# Mutating a minibinder against an ArsR-type protein

The target is an HTH arsR-type domain-containing protein from Bacillota.

Target sequence: MLNYEKNAEVLKALAHPIRIKILKELITRGACNVTQIVDILGIPQSTVSQHLSKMKSQKLIMNDRKGLEVYYSAQNKTINSIVEILLDLKILIVSKN

Starting binder: SEQAERYKQQTLANIKKASKEDLEDVKDVLIKLIEYYADGKYEEVEKLVPGFFERASKKSQHAVNAMQHIINLFFLFIKEQNEQN

The two are predicted to dock like this:
């Protein structure tokens, strides 16, 4: 029995330009704290925090406390693979004549 | 999972060999798969994938192989979500 509603909620958490960009950065750079994500994206911290909360609730990312800082990392290996393919497609298309 | 990594590597190997036009079609279909699944438009997914393969007579085998492995990744994603419950 397929869980279509759960699959849809996970993909809704992915299907946003800001959240795809967050996930892309976490996949390529590794774990980041909120300040690093804010600097990379150039958007308000409250907006970044809202996106991170949605991604965490659907297990696209997880956090780890290191002292006073919380670091986020990409969690779902199958989703990460899909995003990596999308990234490589974009790179290859630009590079080809 | 280890299977997701294998499908990813098979996809990446094939897209490196495909033409720009074929890669643009593969990318477009991948984005639509994500969007249609996210919006609960499963009937659109059922039309989208056969539509790509109907155009496949004009595409390289590398593009066809890449799309097949991408579809396998989505099936694996769906299966893994069901296994968590």
């Amino acid at each position: 029995m397929l869980n279509y509603e759960k699959n849809a909620e996970v993909l809704k958490a992915l299907a946003h330009p800001i959240r795809i960009k967050i996930l892309k950065e976490l996949i390529t750079r590794g774990a980041c704290n909120v300040t690093q994500i804010v600097d990379i994206l150039g958007i308000p911290q409250s907006t970044v925090s809202q996106h991170l909360s949605k991604m965490k609730s659907q297990k696209l990312i997880m956090n780890d406390r290191k002292g006073l800082e919380v670091y986020y990392s990409a969690q779902n290996k199958t989703i990460n693979s899909i995003v990596e393919i999308l990234l490589d497609l974009k790179i290859l298309i630009v590079s080809k004549n | 999972s280890e299977q997701a990594e294998r499908y990813k590597q098979q996809t990446l190997a094939n897209i490196k060999k495909a033409s720009k036009e074929d890669l643009e079609d593969v990318k477009d279909v991948l984005i639509k798969l994500i969007e249609y699944y996210a919006d609960g438009k499963y009937e659109e997914v059922e039309k989208l994938v056969p539509g790509f393969f109907e155009r496949a007579s004009k595409k390289s085998q590398h593009a066809v192989n890449a799309m097949q492995h991408i579809i396998n990744l989505f099936f694996l994603f769906i299966k893994e979500q069901n296994e968590q419950n």

Every structure and effect described here comes from computational prediction, not measurement.

## 1. Y42L/L76Y

Binder Y42 rests against target Y4 and hydrogen-bonds to its backbone, while binder L76 grazes target T78. The variant is expected to leave affinity about unchanged, so the starting design remains the running best.

L42 keeps the packing without the hydrogen bond, Y76 stays peripheral, and binder I34 picks up target L14. Nonpolar contact may be what matters at position 42.

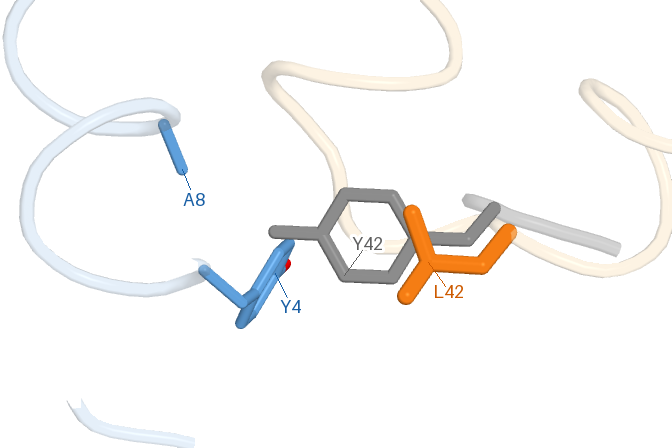
Y42L beside target Y4 and A8, with the old side chain gray, the new one orange and target residues blue. Only one of the repeated predictions is pictured each time, with dashes for its possible hydrogen bonds; the description keeps to bonds found in a majority of the models.

## 2. S1L/K8T

Binder S1 brushes target K77 and T78. Binder K8 lies along target S81, E84 and I85, forming a salt bridge with E84. This pair is expected to reduce affinity sharply.

The variant cannot be placed reliably on the target. Short, uncharged threonine could not keep the salt bridge, a plausible cause, though S1L may contribute.

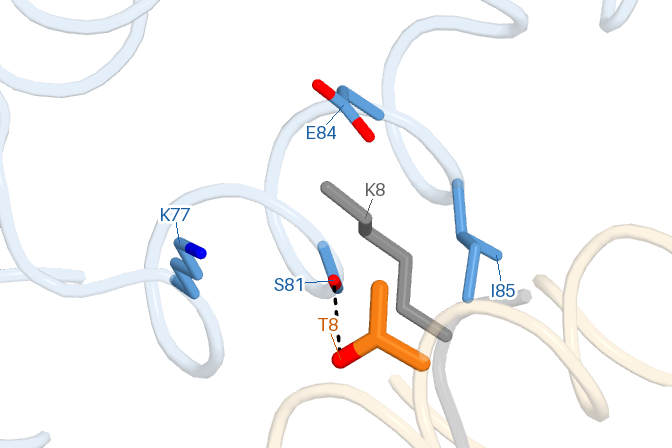
K8T with target K77, S81, E84 and I85.

## 3. I15T/L30Y

Binder I15 contacts target D88, L89 and L92, and binder L30 meets target L86. The result is expected to be a weaker binder.

T15 retains only target L89. Y30 reaches target I82, I85 and L86 and hydrogen-bonds to the I82 backbone, but binder L23 and N82 lose contacts. Thinner packing at 15 or crowding at 30 could be responsible.

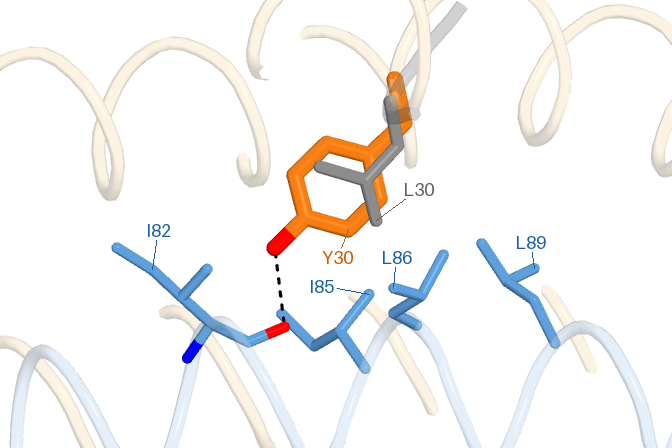
L30Y among target I82, I85, L86 and L89.

## 4. L12F/G40M

In the binder's first helix, L12 touches target I85 and D88, while the binder's loop residue G40 has no consistent partner. Together the mutations are expected to enhance affinity, and the variant becomes the running best.

F12 keeps both contacts and adds target E84, and M40 reaches target E5 and A8. Both larger side chains probably bury more surface, but their contributions cannot be separated.

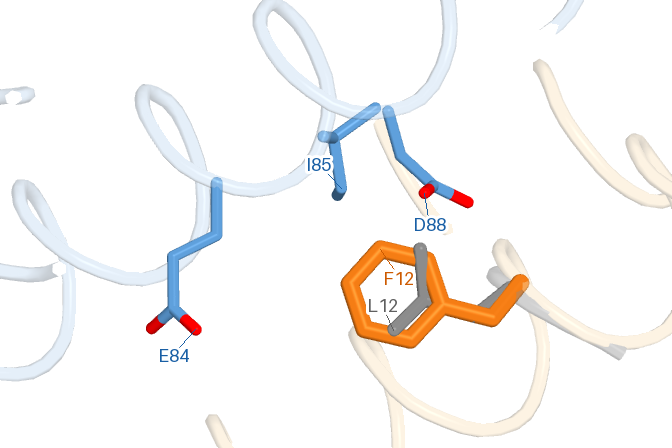
L12F with target E84, I85 and D88.

## 5. L73Y/I78Y

On the binder's fourth helix, L73 sits against target S81 and I82, and I78 against target N7. A much weaker binder is expected.

Y73 adds hydrogen bonds to target S81 and the T78 backbone, and Y78 spreads over target Y4, N7 and L11. However, binder A4 and K8 lose packing, suggesting that the added bulk displaces the first helix. New contacts can cost existing ones.

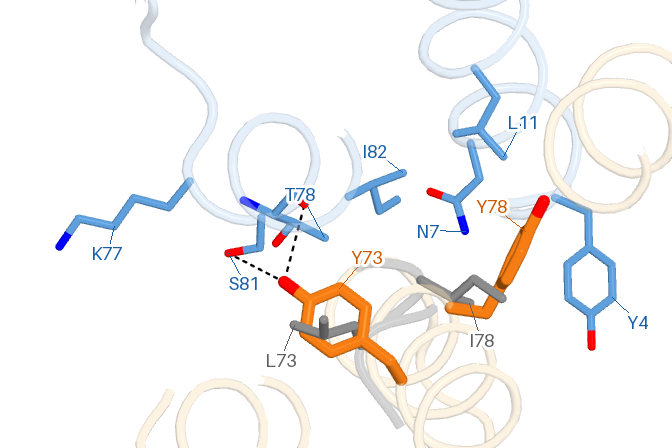
L73Y/I78Y with target residues including Y4, N7, L11, T78, S81 and I82.

## 6. F74L/F77W

Binder F74 touches target I82, and binder F77 nestles among target N7, V10, L11 and I79. These mutations are expected to reduce affinity.

Both replacements keep those partners, and W77 adds target T78, while binder N82 loses target N3. Tryptophan may fit less comfortably, but the contacts offer no clear explanation.

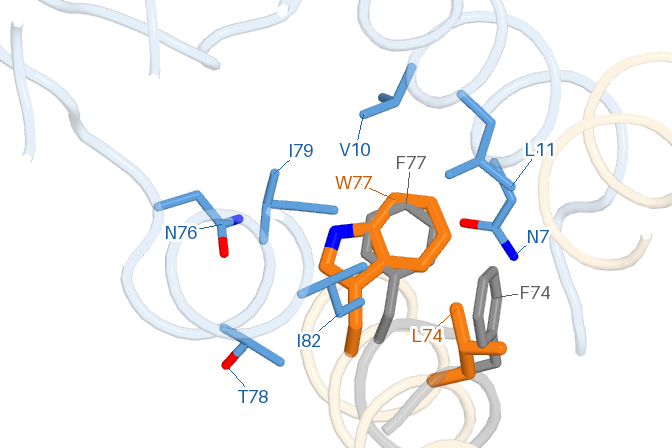
F74L/F77W with target residues including N7, V10, L11, I79 and I82.

## 7. V26R/Y37A

On the binder's second helix, V26 meets target L89 and Y37 meets target L11. Predicted affinity falls steeply.

R26 and A37 hardly reach those leucines, and binder F12, I15 and I70 lose contacts, although L30 and F74 gain some. Charged arginine likely suits this oily surface poorly, and alanine may be too small to cover it. Either could drive the loss.

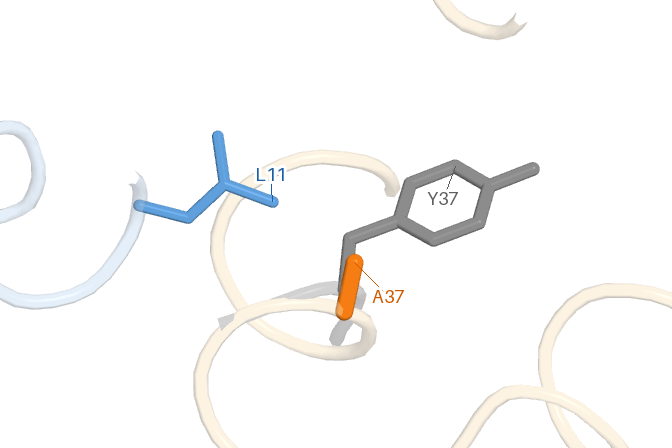
Y37A beside target L11.

## 8. F74Y

This mutation adds a hydroxyl to binder F74, which leans on target I82. Expected affinity stays about level, and the mutation is not kept.

Y74 only skims target L11 and I82. Binder I34 gains target L11, and binder Y37 hydrogen-bonds to target N7 as binder F77 loses touch with it. These shifts may cancel out.

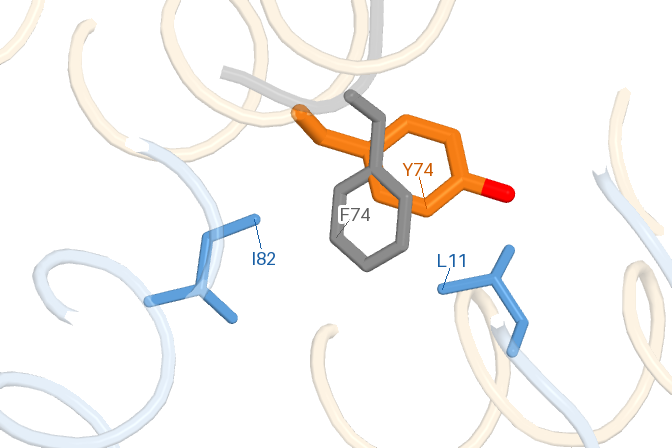
F74Y with target L11 and I82.

## 9. Y37L

Binder Y37, which lies against target L11, now changes alone. The variant is expected to be a stronger binder and takes over as the running best.

L37 keeps that contact, and binder L76 settles onto target T78. Leucine may match this nonpolar spot better than bulky tyrosine while providing the reach that alanine lacks.

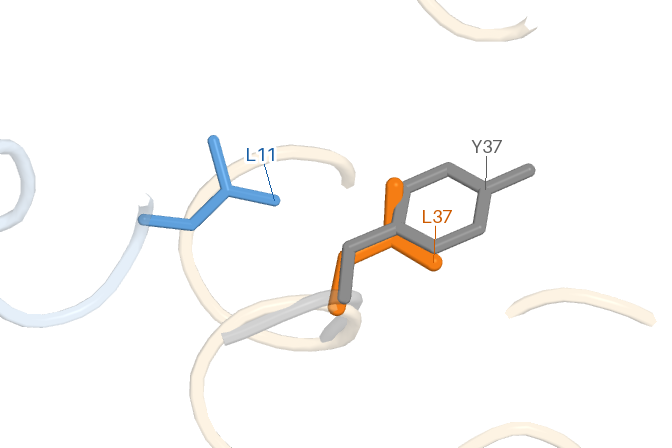
Y37L beside target L11.

## 10. L30G

Glycine removes the side chain that binder L30 presses against target L86. This is expected to reduce affinity greatly.

The contact nearly vanishes, though binder K20 gains target N97. Glycine probably leaves a gap in the hydrophobic interface, and its flexibility may also destabilize the second helix.

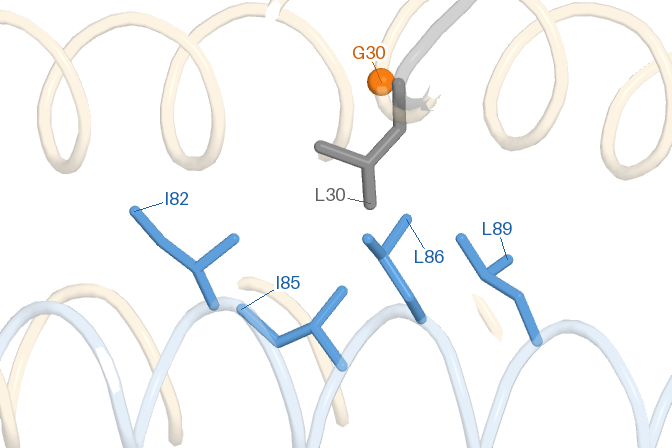
L30G among target I82, I85, L86 and L89.

## 11. N14A/I78M

Binder N14 makes no lasting target contact, and binder I78 now only brushes target N7. Little change in affinity is expected, so the running best stands.

A14 remains unengaged, while M78 sits more closely against target N7. That contact with a polar side chain apparently adds little.

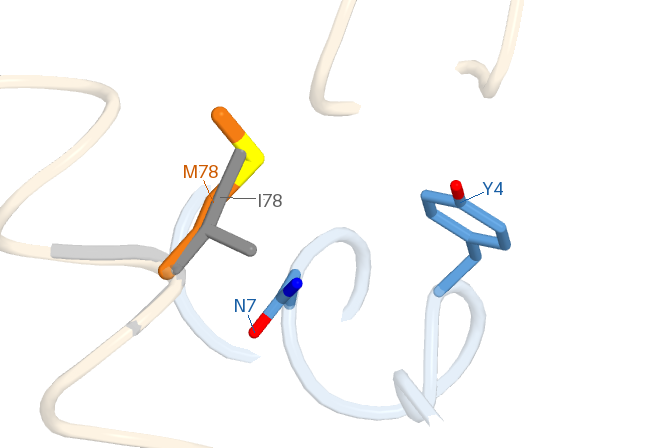
I78M with target Y4 and N7.

## 12. E35L/H62Y

Neither E35 in the binder's second helix nor H62 in its fourth touches the target consistently. The pair is expected to enhance affinity, and both mutations join the running best.

L35 just grazes target A15, and Y62 has no regular partner. Removing a charge near nonpolar surface might help, but the contacts do not explain the gain or show which mutation supplies it.

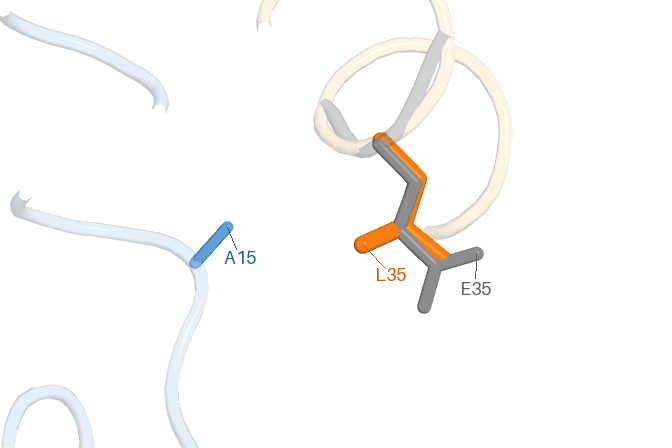
E35L near target A15.

## 13. Y42D

Binder Y42, packed against target Y4, becomes aspartate. The variant is expected to be a far weaker binder.

D42 still touches that tyrosine, while binder L76 loses target T78. Since leucine is tolerated here in the first variant, the likely problem is a small, charged group where the target's ring favors nonpolar surface.

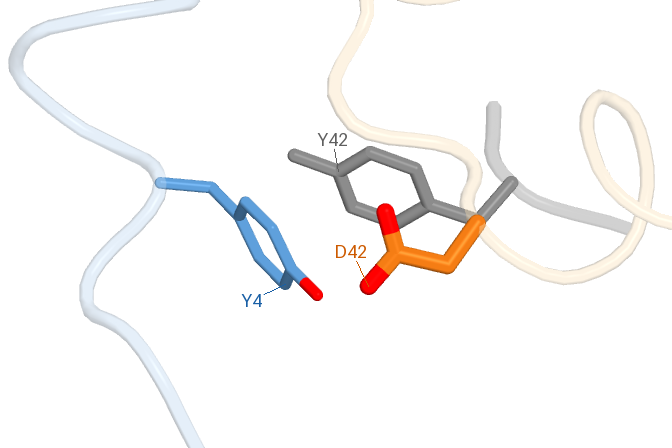
Y42D beside target Y4.

## 14. S19V/F77T

Binder S19, in a loop, lightly touches target K96, while binder F77 contacts target N7, V10, L11 and I79. A large drop in affinity is expected.

No dependable arrangement of the complex emerges. Threonine is probably too small and polar to fill phenylalanine's place, although a role for S19V cannot be excluded.

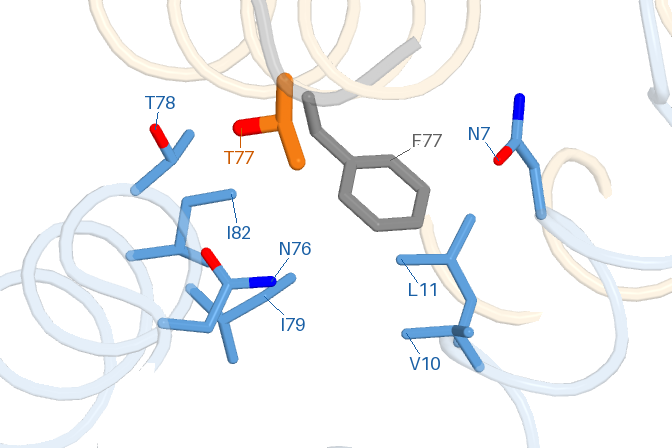
F77T with target residues including N7, V10, L11 and I79.

## 15. A38L

Binder A38 tucks against target L11 and K12. Enlarging it to leucine is expected to reduce affinity severely.

L38 finds no stable contact, binder F77 loses target L11, and binder K27 loses target L89. The helices seem to approach too closely here for leucine, forcing the binder to shift.

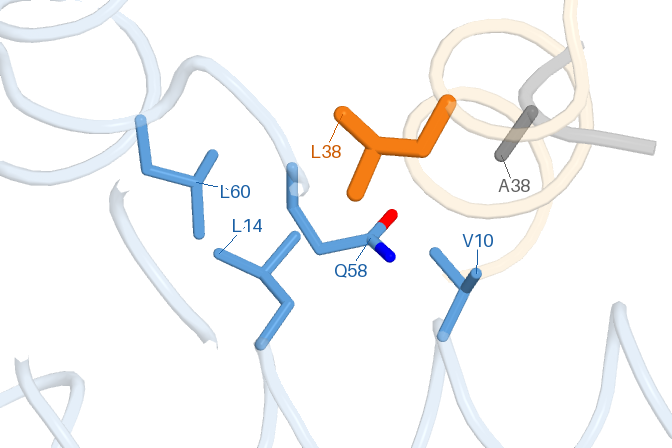
A38L, with the old binder laid onto the new pose, near target V10, L14, Q58 and L60.

## 16. S19W/A38E

Binder S19 sits at the fringe of target K96, and binder A38 lies against target L11 and K12. Replacing both is expected to give a much weaker binder.

The predicted placement is too uncertain to read contacts from. Glutamate might seem a partner for target K12, but the leucine result suggests there is no room. S19W may also contribute.

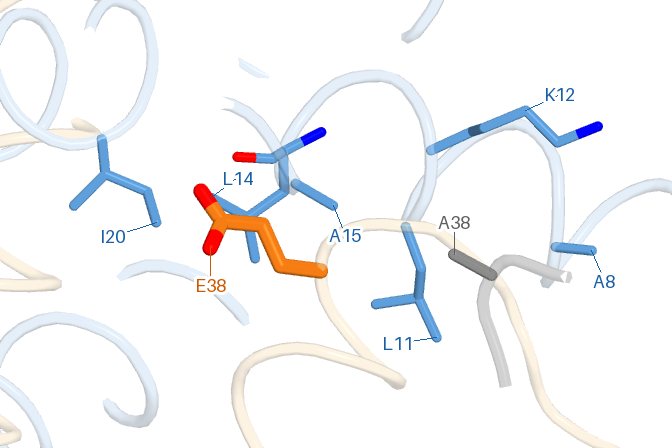
A38E, laid onto the earlier design's pose, with target residues including A8, L11, K12 and A15.

## 17. K8R/K20L

Binder K8 contacts target S81 and I85 and forms a salt bridge with E84, while binder K20 lies against target I93 and K96. Predicted affinity is essentially unchanged, and neither mutation is kept.

Both replacements preserve those contacts, and R8 adds a salt bridge to target D88. That gain may be offset as binder E5 approaches the like-charged target E84 and binder F12 and L23 lose packing.

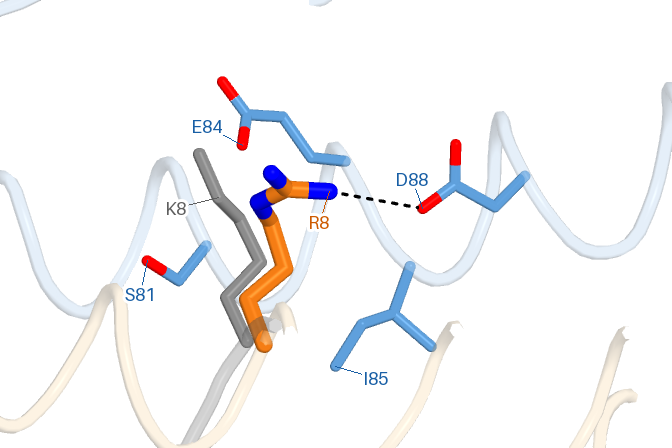
K8R with target S81, E84, I85 and D88.

## What this target wants from a binder

The best design carries L12F/E35L/Y37L/G40M/H62Y. It is expected to be a much stronger binder than the starting design, and its interface is predicted with confidence.

Final binder: SEQAERYKQQTFANIKKASKEDLEDVKDVLIKLILYLADMKYEEVEKLVPGFFERASKKSQYAVNAMQHIINLFFLFIKEQNEQN

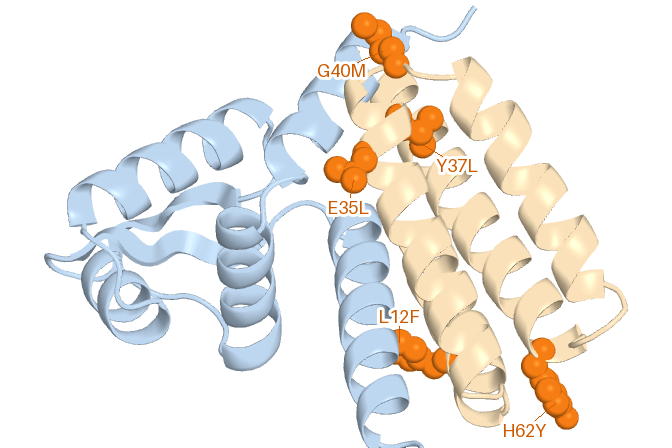
The final complex, with the target pale blue, the binder pale orange and side chains that differ from the start as orange spheres.

The predictions favor hydrophobic coverage of two target helices. Along target I82 to I93, binder F12, I15, L23, V26, L30 and L73 supply much of the packing, with the clearest evidence for leucine at 30. A long, positive side chain at binder position 8 pairs with target E84.

Along target Y4 to K12, they favor a binder with leucine at 37, a small alanine at 38, tyrosine or leucine at 42 and probably phenylalanine at 77, which bridges both helices. Binder M40 extends this patch, though its predicted benefit is seen only together with F12, just as L35 and Y62 are supported only as a pair.

The predictions argue against glycine at 30, bulk at 38 and aspartate at 42. Less directly, paired mutations warn against shrinking binder residues 8, 15 or 77, cutting 37 back to alanine, charging 26, or crowding 30, 73, 77 and 78 with larger aromatics.